Nanobody substitutions against an acidic site on lactoylglutathione lyase

A protein surface rich in carboxylates is comfortable in water, and a binder that covers it must replace the lost hydration with suitable charges and hydrogen bonds. The site on this lactoylglutathione lyase, from the Bacteroidota/Chlorobiota group, posed that problem. It spanned a helix and the neighbouring loops and strands, where several glutamates were interspersed with threonines, a lysine and a less polar patch of tyrosine and valine.

Target sequence: METLFILYVKDQNSSSLMYEKLLRIKPHLHVPGMTEFMLNEKTKLGLMPESGIAKILSNKTKHPADGNGIPRAEVYLYVKDIQEYYERATELKLTEVSGVEKRSWGDVACYFADPDGHIITFASK

Starting nanobody sequence: EVQLLESGGGEVQPGGSLRLSCAASGFTQRIRVMSWYRQAPGKQREWVSVIFDSGYISYAESVKGRFTISRDNAKNTLYLQMSSLRAEDTAVYYCVRRVQVEVDGTKEAVPYWGQGTLVTVKP

Here is the predicted structure of the unmutated complex.
């Protein structure tokens, strides 16, 4: 099974630049309507404009922009050096939702919100 | 007026020890992160050690087992105990404090930097 997890974003280009700097990964694909980052051989993170996906979802859901930053999911990334991701996230001015700390399930993790309110978590076992 | 003032730098023989101090004054905001960075001549600045407000501590691989970060909240001071010093540890060491500020209703962690203190490990 291969995974493309797609975040709906207000501004594809600004979000693409932000995730490129945050993850230090160049997009595998960047065309109008979709940006893809290869996280590993079987997992991609995608960015899709809210207006584009709204046409497909119409009549069945509220418009994606109506979420207006309410989180319903998170991207939970196991990384080697959390400190480096924390610093990049703060320099990119992402909202720090929760700082670096040991969590009750055993991981060390921090939580950030991107400009659309998507939750990005950096963790280490 | 916020200030971070590093002290404790100097010359030391290889294998020696130094204790760096960073006294903070004028800060009223919540502290999120306290850390040490260093910059050797001709090299980019690099992080050395960090304490997050949760109490979680981390070290750069190059200093693990030799350096110890600590704080004294009553004195508003951050420390870096350095031991087993090597020539490659020669650098200007900076104290950094990231504090919470509110910008247009959004909370940000904003860094403040000290002036630096020079550590020289003799050949």

All structures and binding outcomes described here came from computational prediction, and none was measured. Residues are numbered sequentially along each chain, without an antibody numbering scheme. Each mutant carried one substitution in the nanobody and was compared with its parent, the best design up to that point.

1. Thr106 to Arg, in CDR3, had a large positive predicted effect. The threonine had only grazed target Thr95, whereas the longer arginine lay against it and formed a hydrogen bond. Binder Lys107 also gained a backbone-to-backbone hydrogen bond with target Glu96, although binder Glu108 lost its salt bridge to target Lys93. Better anchoring of CDR3 along the target strand probably outweighed that loss. This mutant became the parent.

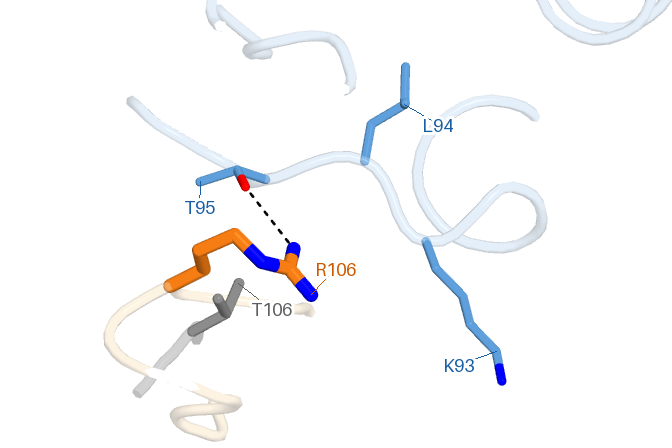
Thr106 to Arg, with the old side chain in gray, the new one in orange, and target Lys93, Leu94 and Thr95 in blue. Here and below, any dashes link polar atoms that lie close in one sampled model; the text counts only contacts that most of the models share.

2. Ala109 to Val, in CDR3, was predicted to be tolerated, with no clear change in rank. Either side chain rested against target Thr90. Binder Glu108 regained its salt bridge to target Lys93, but binder Tyr37 lost its packing against target Glu87, and binder Arg98 lost its bonds to target Thr90 and Glu91. These changes may have offset each other, and the parent was kept.

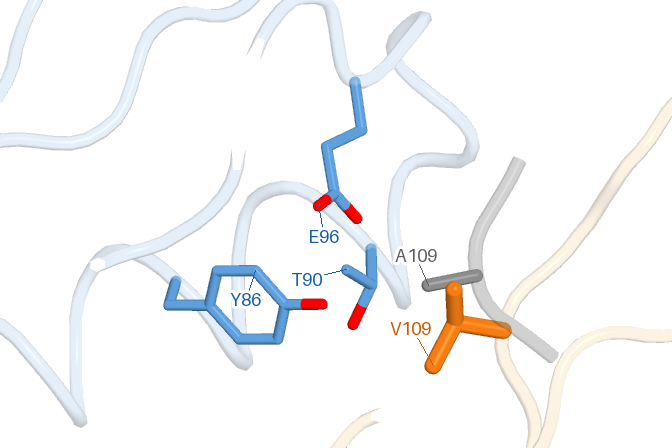
Ala109 to Val, shown with target Tyr86, Thr90 and Glu96.

3. Ser54 to Arg, in CDR2, was predicted to weaken binding greatly. The serine had hydrogen-bonded to the backbone of target Val100 while touching target Glu101. The mutant could not be placed reliably on the target. A positive charge might seem a good match for the glutamate, but arginine was probably too large for a position so close to the target backbone.

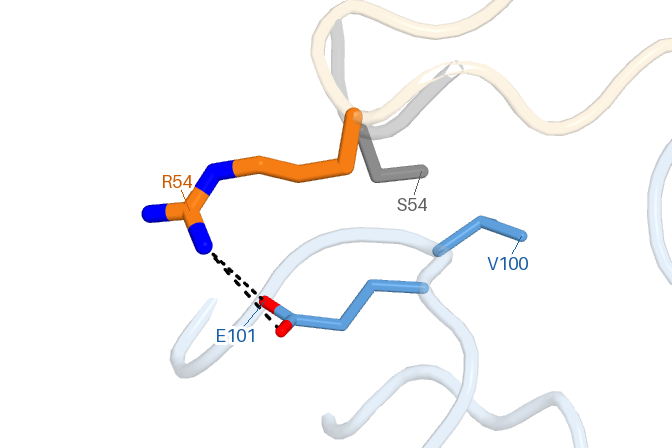
Ser54 to Arg, shown with target Val100 and Glu101.

4. Glu108 to Gln, in CDR3, left predicted affinity essentially unchanged. The glutamine stayed against target Lys93 and added a hydrogen bond to its backbone. A new hydrogen bond often only replaces one made with water, which may be why it brought no gain. The substitution was not carried forward.

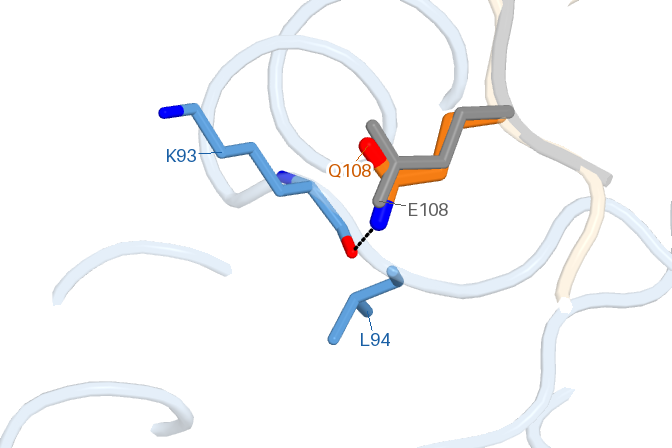
Glu108 to Gln, shown with target Lys93 and Leu94.

5. Glu108 to Ile was predicted to strengthen binding. Like the glutamate, the isoleucine leaned on target Lys93, while binder Arg106 lost its packing against target Thr95 but kept the hydrogen bond. Lysine has a long hydrocarbon stem, which a nonpolar neighbour may suit better than either glutamate or glutamine. This mutant, carrying Arg106 and Ile108, became the parent.

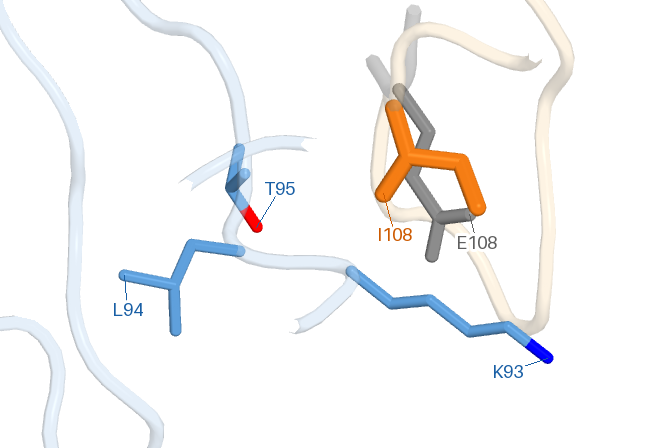
Glu108 to Ile, shown with target Lys93, Leu94 and Thr95.

6. Val50 to His, in CDR2, ranked far lower than the parent. The valine had sat against target Gln83, and no dependable binding mode emerged with histidine. A larger, polar ring may not have fitted the space available.

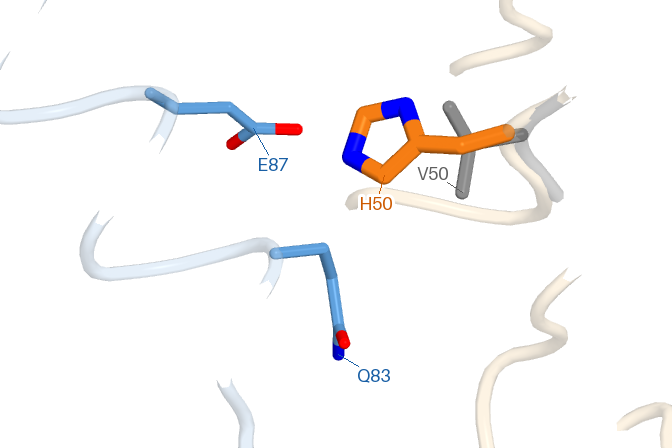
Val50 to His, with the mutant laid onto the parent's pose beside target Gln83 and Glu87.

7. Arg106 to Asp made predicted affinity fall steeply. In the current parent, the arginine hydrogen-bonded to target Thr95 and to the backbone of target Lys93. Aspartate still touched Thr95 but made neither bond. Its short carboxylate cannot donate a hydrogen bond, and its charge was probably unwelcome on an acidic surface.

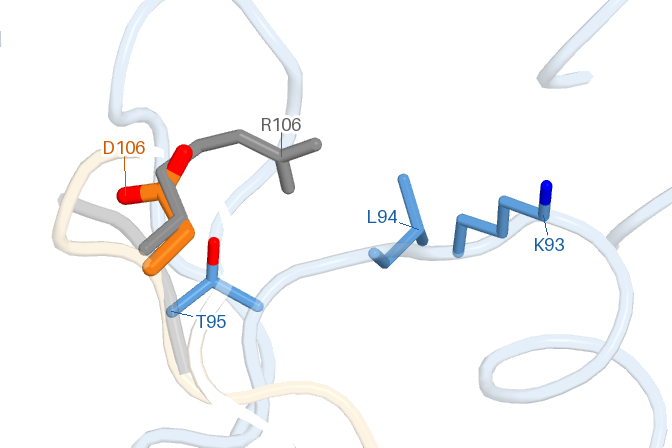
Arg106 to Asp, shown with target Lys93, Leu94 and Thr95.

8. Ser54 to Tyr was predicted to be severely damaging. The tyrosine maintained contact with target Glu101, but the hydrogen bond to the backbone of target Val100 disappeared. Both side chains carry a hydroxyl, yet tyrosine holds it at the far end of a rigid ring, presumably in the wrong place for this bond.

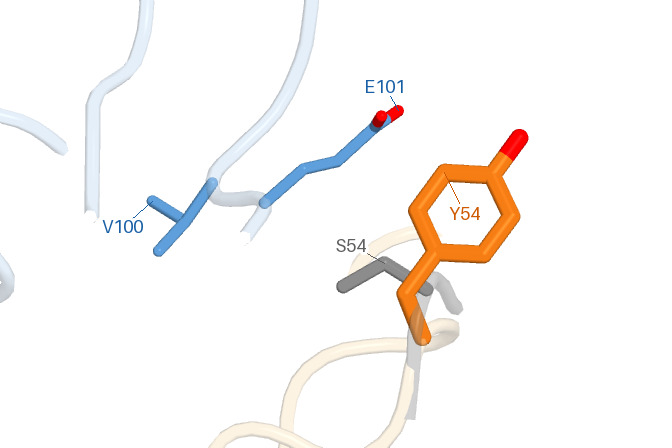
Ser54 to Tyr, shown with target Val100 and Glu101.

9. For Arg106 to Tyr, the predicted effect was strongly negative. The tyrosine lay against target Thr95 without reproducing the arginine's hydrogen bonds to that residue or to the target Lys93 backbone. Bulk alone appeared to be no substitute for a flexible chain ending in hydrogen-bond donors.

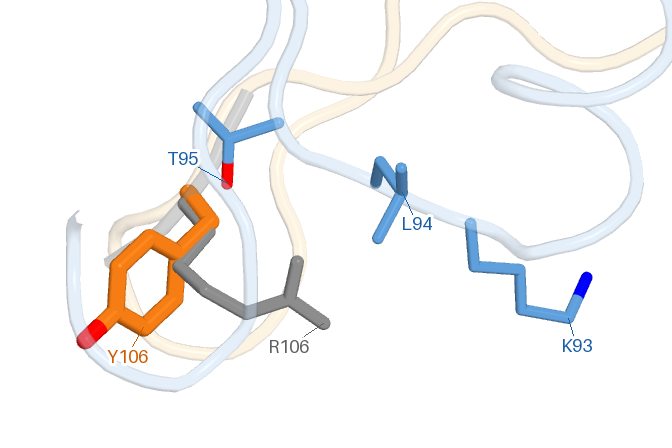
Arg106 to Tyr, shown with target Lys93, Leu94 and Thr95.

10. Ser54 to Ile ranked much lower. The modelled complex was too uncertain for new contacts to be assigned. Isoleucine is branched and has no hydroxyl, so it could not supply serine's side-chain hydrogen bonding and may also have crowded the backbone of target Val100.

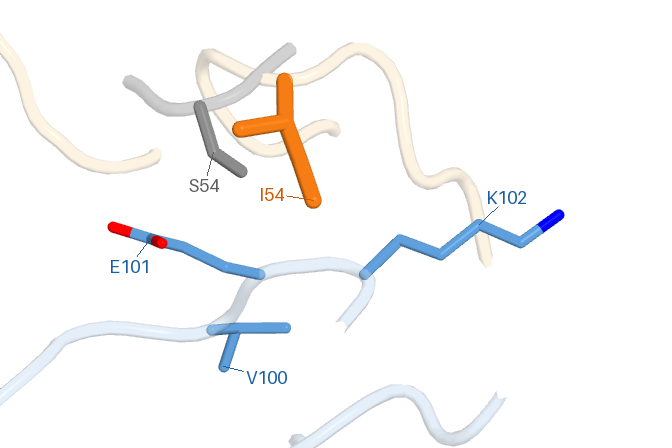
Ser54 to Ile, shown with target Val100, Glu101 and Lys102.

11. Arg98 to His, in CDR3, was predicted to weaken binding. The arginine had engaged the target helix through a hydrogen bond to Thr90 and a salt bridge to Glu91, whereas histidine merely touched Thr90. Being shorter and mostly uncharged at neutral pH, histidine was probably a poor partner for this acidic helix.

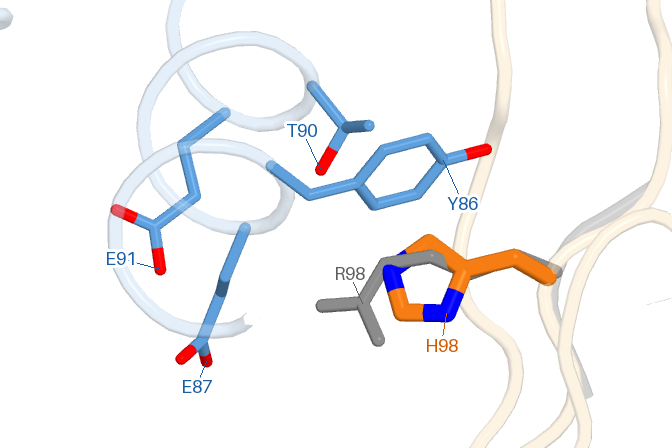
Arg98 to His, shown with target Tyr86, Glu87, Thr90 and Glu91.

12. With Arg106 to Ser, predicted affinity fell sharply. The serine contacted target Thr95 and preserved a hydrogen bond to it, but the bond to the target Lys93 backbone was lost. Bonding to Thr95 thus seemed insufficient without arginine's reach, its charge, or both.

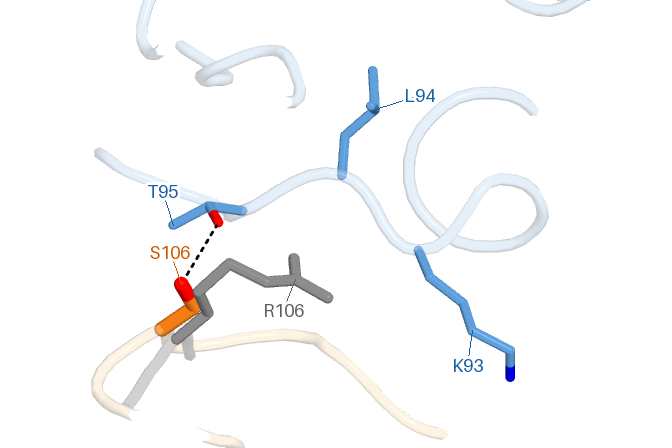
Arg106 to Ser, shown with target Lys93, Leu94 and Thr95.

13. Ser54 to His had a negative predicted effect. Like tyrosine, histidine stayed in touch with target Glu101 and gave up the hydrogen bond to the target Val100 backbone, the likely source of the penalty. The contacts did not explain why it cost less than the other replacements for this serine.

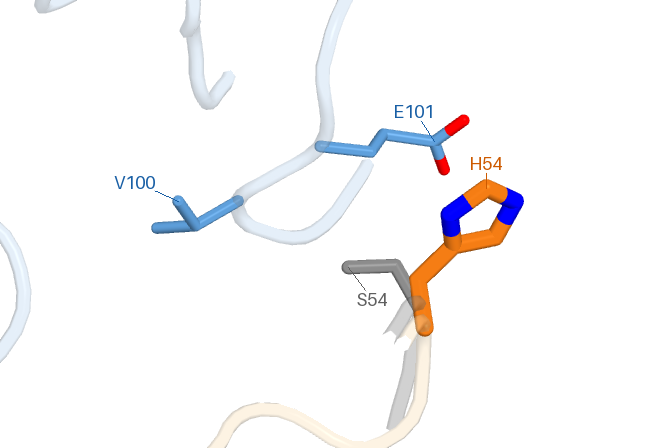
Ser54 to His, shown with target Val100 and Glu101.

14. Arg106 to Thr, which restored the starting residue while keeping Ile108, ranked far below the parent. The arginine's hydrogen bonds to target Lys93 and Thr95 gave way to a complex with no well-defined arrangement. As with serine, a short hydroxyl side chain apparently could not do the same work.

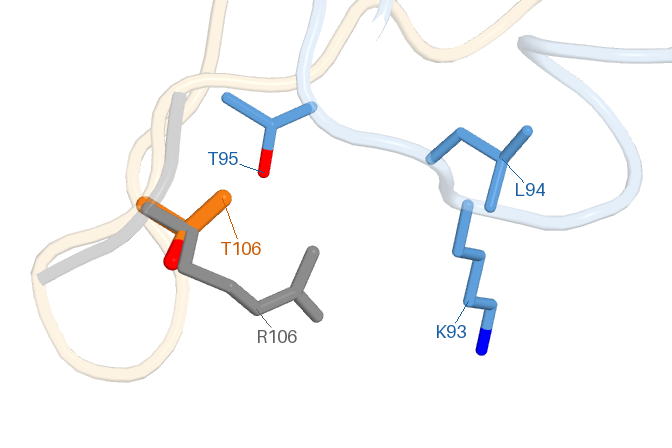
Arg106 to Thr, shown with target Lys93, Leu94 and Thr95.

15. Arg32 to Pro, in CDR1, was predicted to be highly damaging. The salt bridge to target Glu96 vanished, and proline made no lasting contact with the target. Binder Asp53 now lay close to the like charge of Glu96, and binder Arg98 lost its hydrogen bond to target Thr90. An attraction seemed to have been exchanged for a repulsion, and proline may also have distorted the loop.

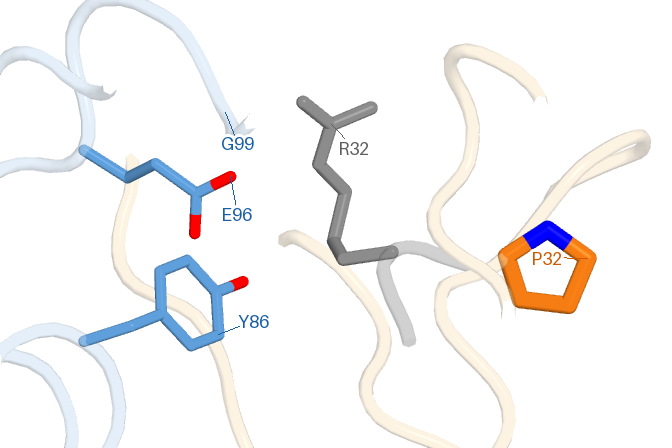
Arg32 to Pro, shown with target Tyr86, Glu96 and Gly99.

16. Phe52 to Tyr, in CDR2, was predicted to be advantageous. The ring remained against target Tyr86 and Val100, and the residue gained a hydrogen bond to target Gln83. In the binder framework, Tyr37 also gained a hydrogen bond to Gln83, while Trp47 came to touch and hydrogen-bond with target Asp81. The added hydroxyl probably extended the polar network without sacrificing aromatic packing. This substitution was kept.

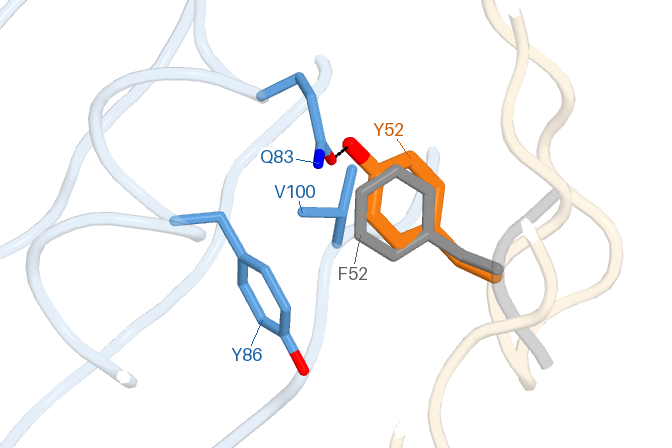
Phe52 to Tyr, shown with target Gln83, Tyr86 and Val100.

The best design overall combined Phe52 to Tyr, Thr106 to Arg and Glu108 to Ile. It ranked far higher than the starting nanobody, and its interface was predicted with confidence.

Final nanobody sequence: EVQLLESGGGEVQPGGSLRLSCAASGFTQRIRVMSWYRQAPGKQREWVSVIYDSGYISYAESVKGRFTISRDNAKNTLYLQMSSLRAEDTAVYYCVRRVQVEVDGRKIAVPYWGQGTLVTVKP

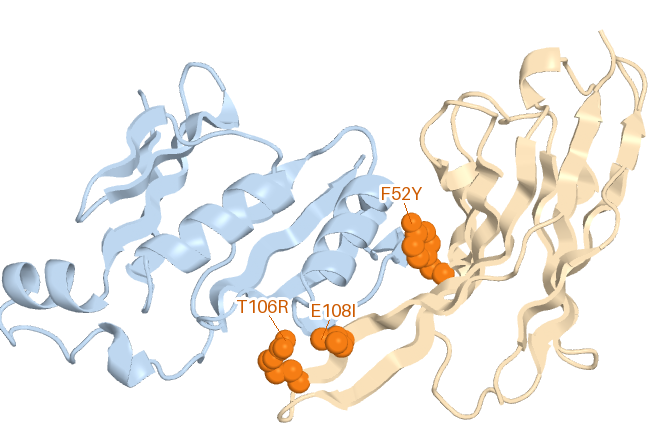
The final complex, with the target in pale blue, the nanobody in pale orange, and the side chains that differ from the start as orange spheres.

Against this target, the predictions favored arginines placed where they could reach specific partners. Binder Arg32 paired with target Glu96, and binder Arg106 bonded to target Thr95 and the Lys93 backbone. Binder Arg98 engaged target Thr90 and a helix glutamate, Glu91 in earlier models and Glu87 in the final one. Every replacement tried for these arginines ranked lower.

For packing, the predictions favored a hydroxyl-bearing aromatic ring at binder position 52, covering target Tyr86 and Val100 while bonding to Gln83, and a nonpolar side chain at position 108 beside target Lys93. Binder Val33, Tyr37, Trp47, Tyr56 and the Lys107 backbone also lined the interface but were never varied, and position 109 accepted alanine or valine.

Elsewhere in CDR2, the predictions favored compact residues: valine at position 50 against target Gln83, and serine at position 54 for its hydrogen bond to the target Val100 backbone. The substitutions to avoid were those that removed an interface arginine or put a larger side chain at either compact position, even one whose charge complemented the acidic surface.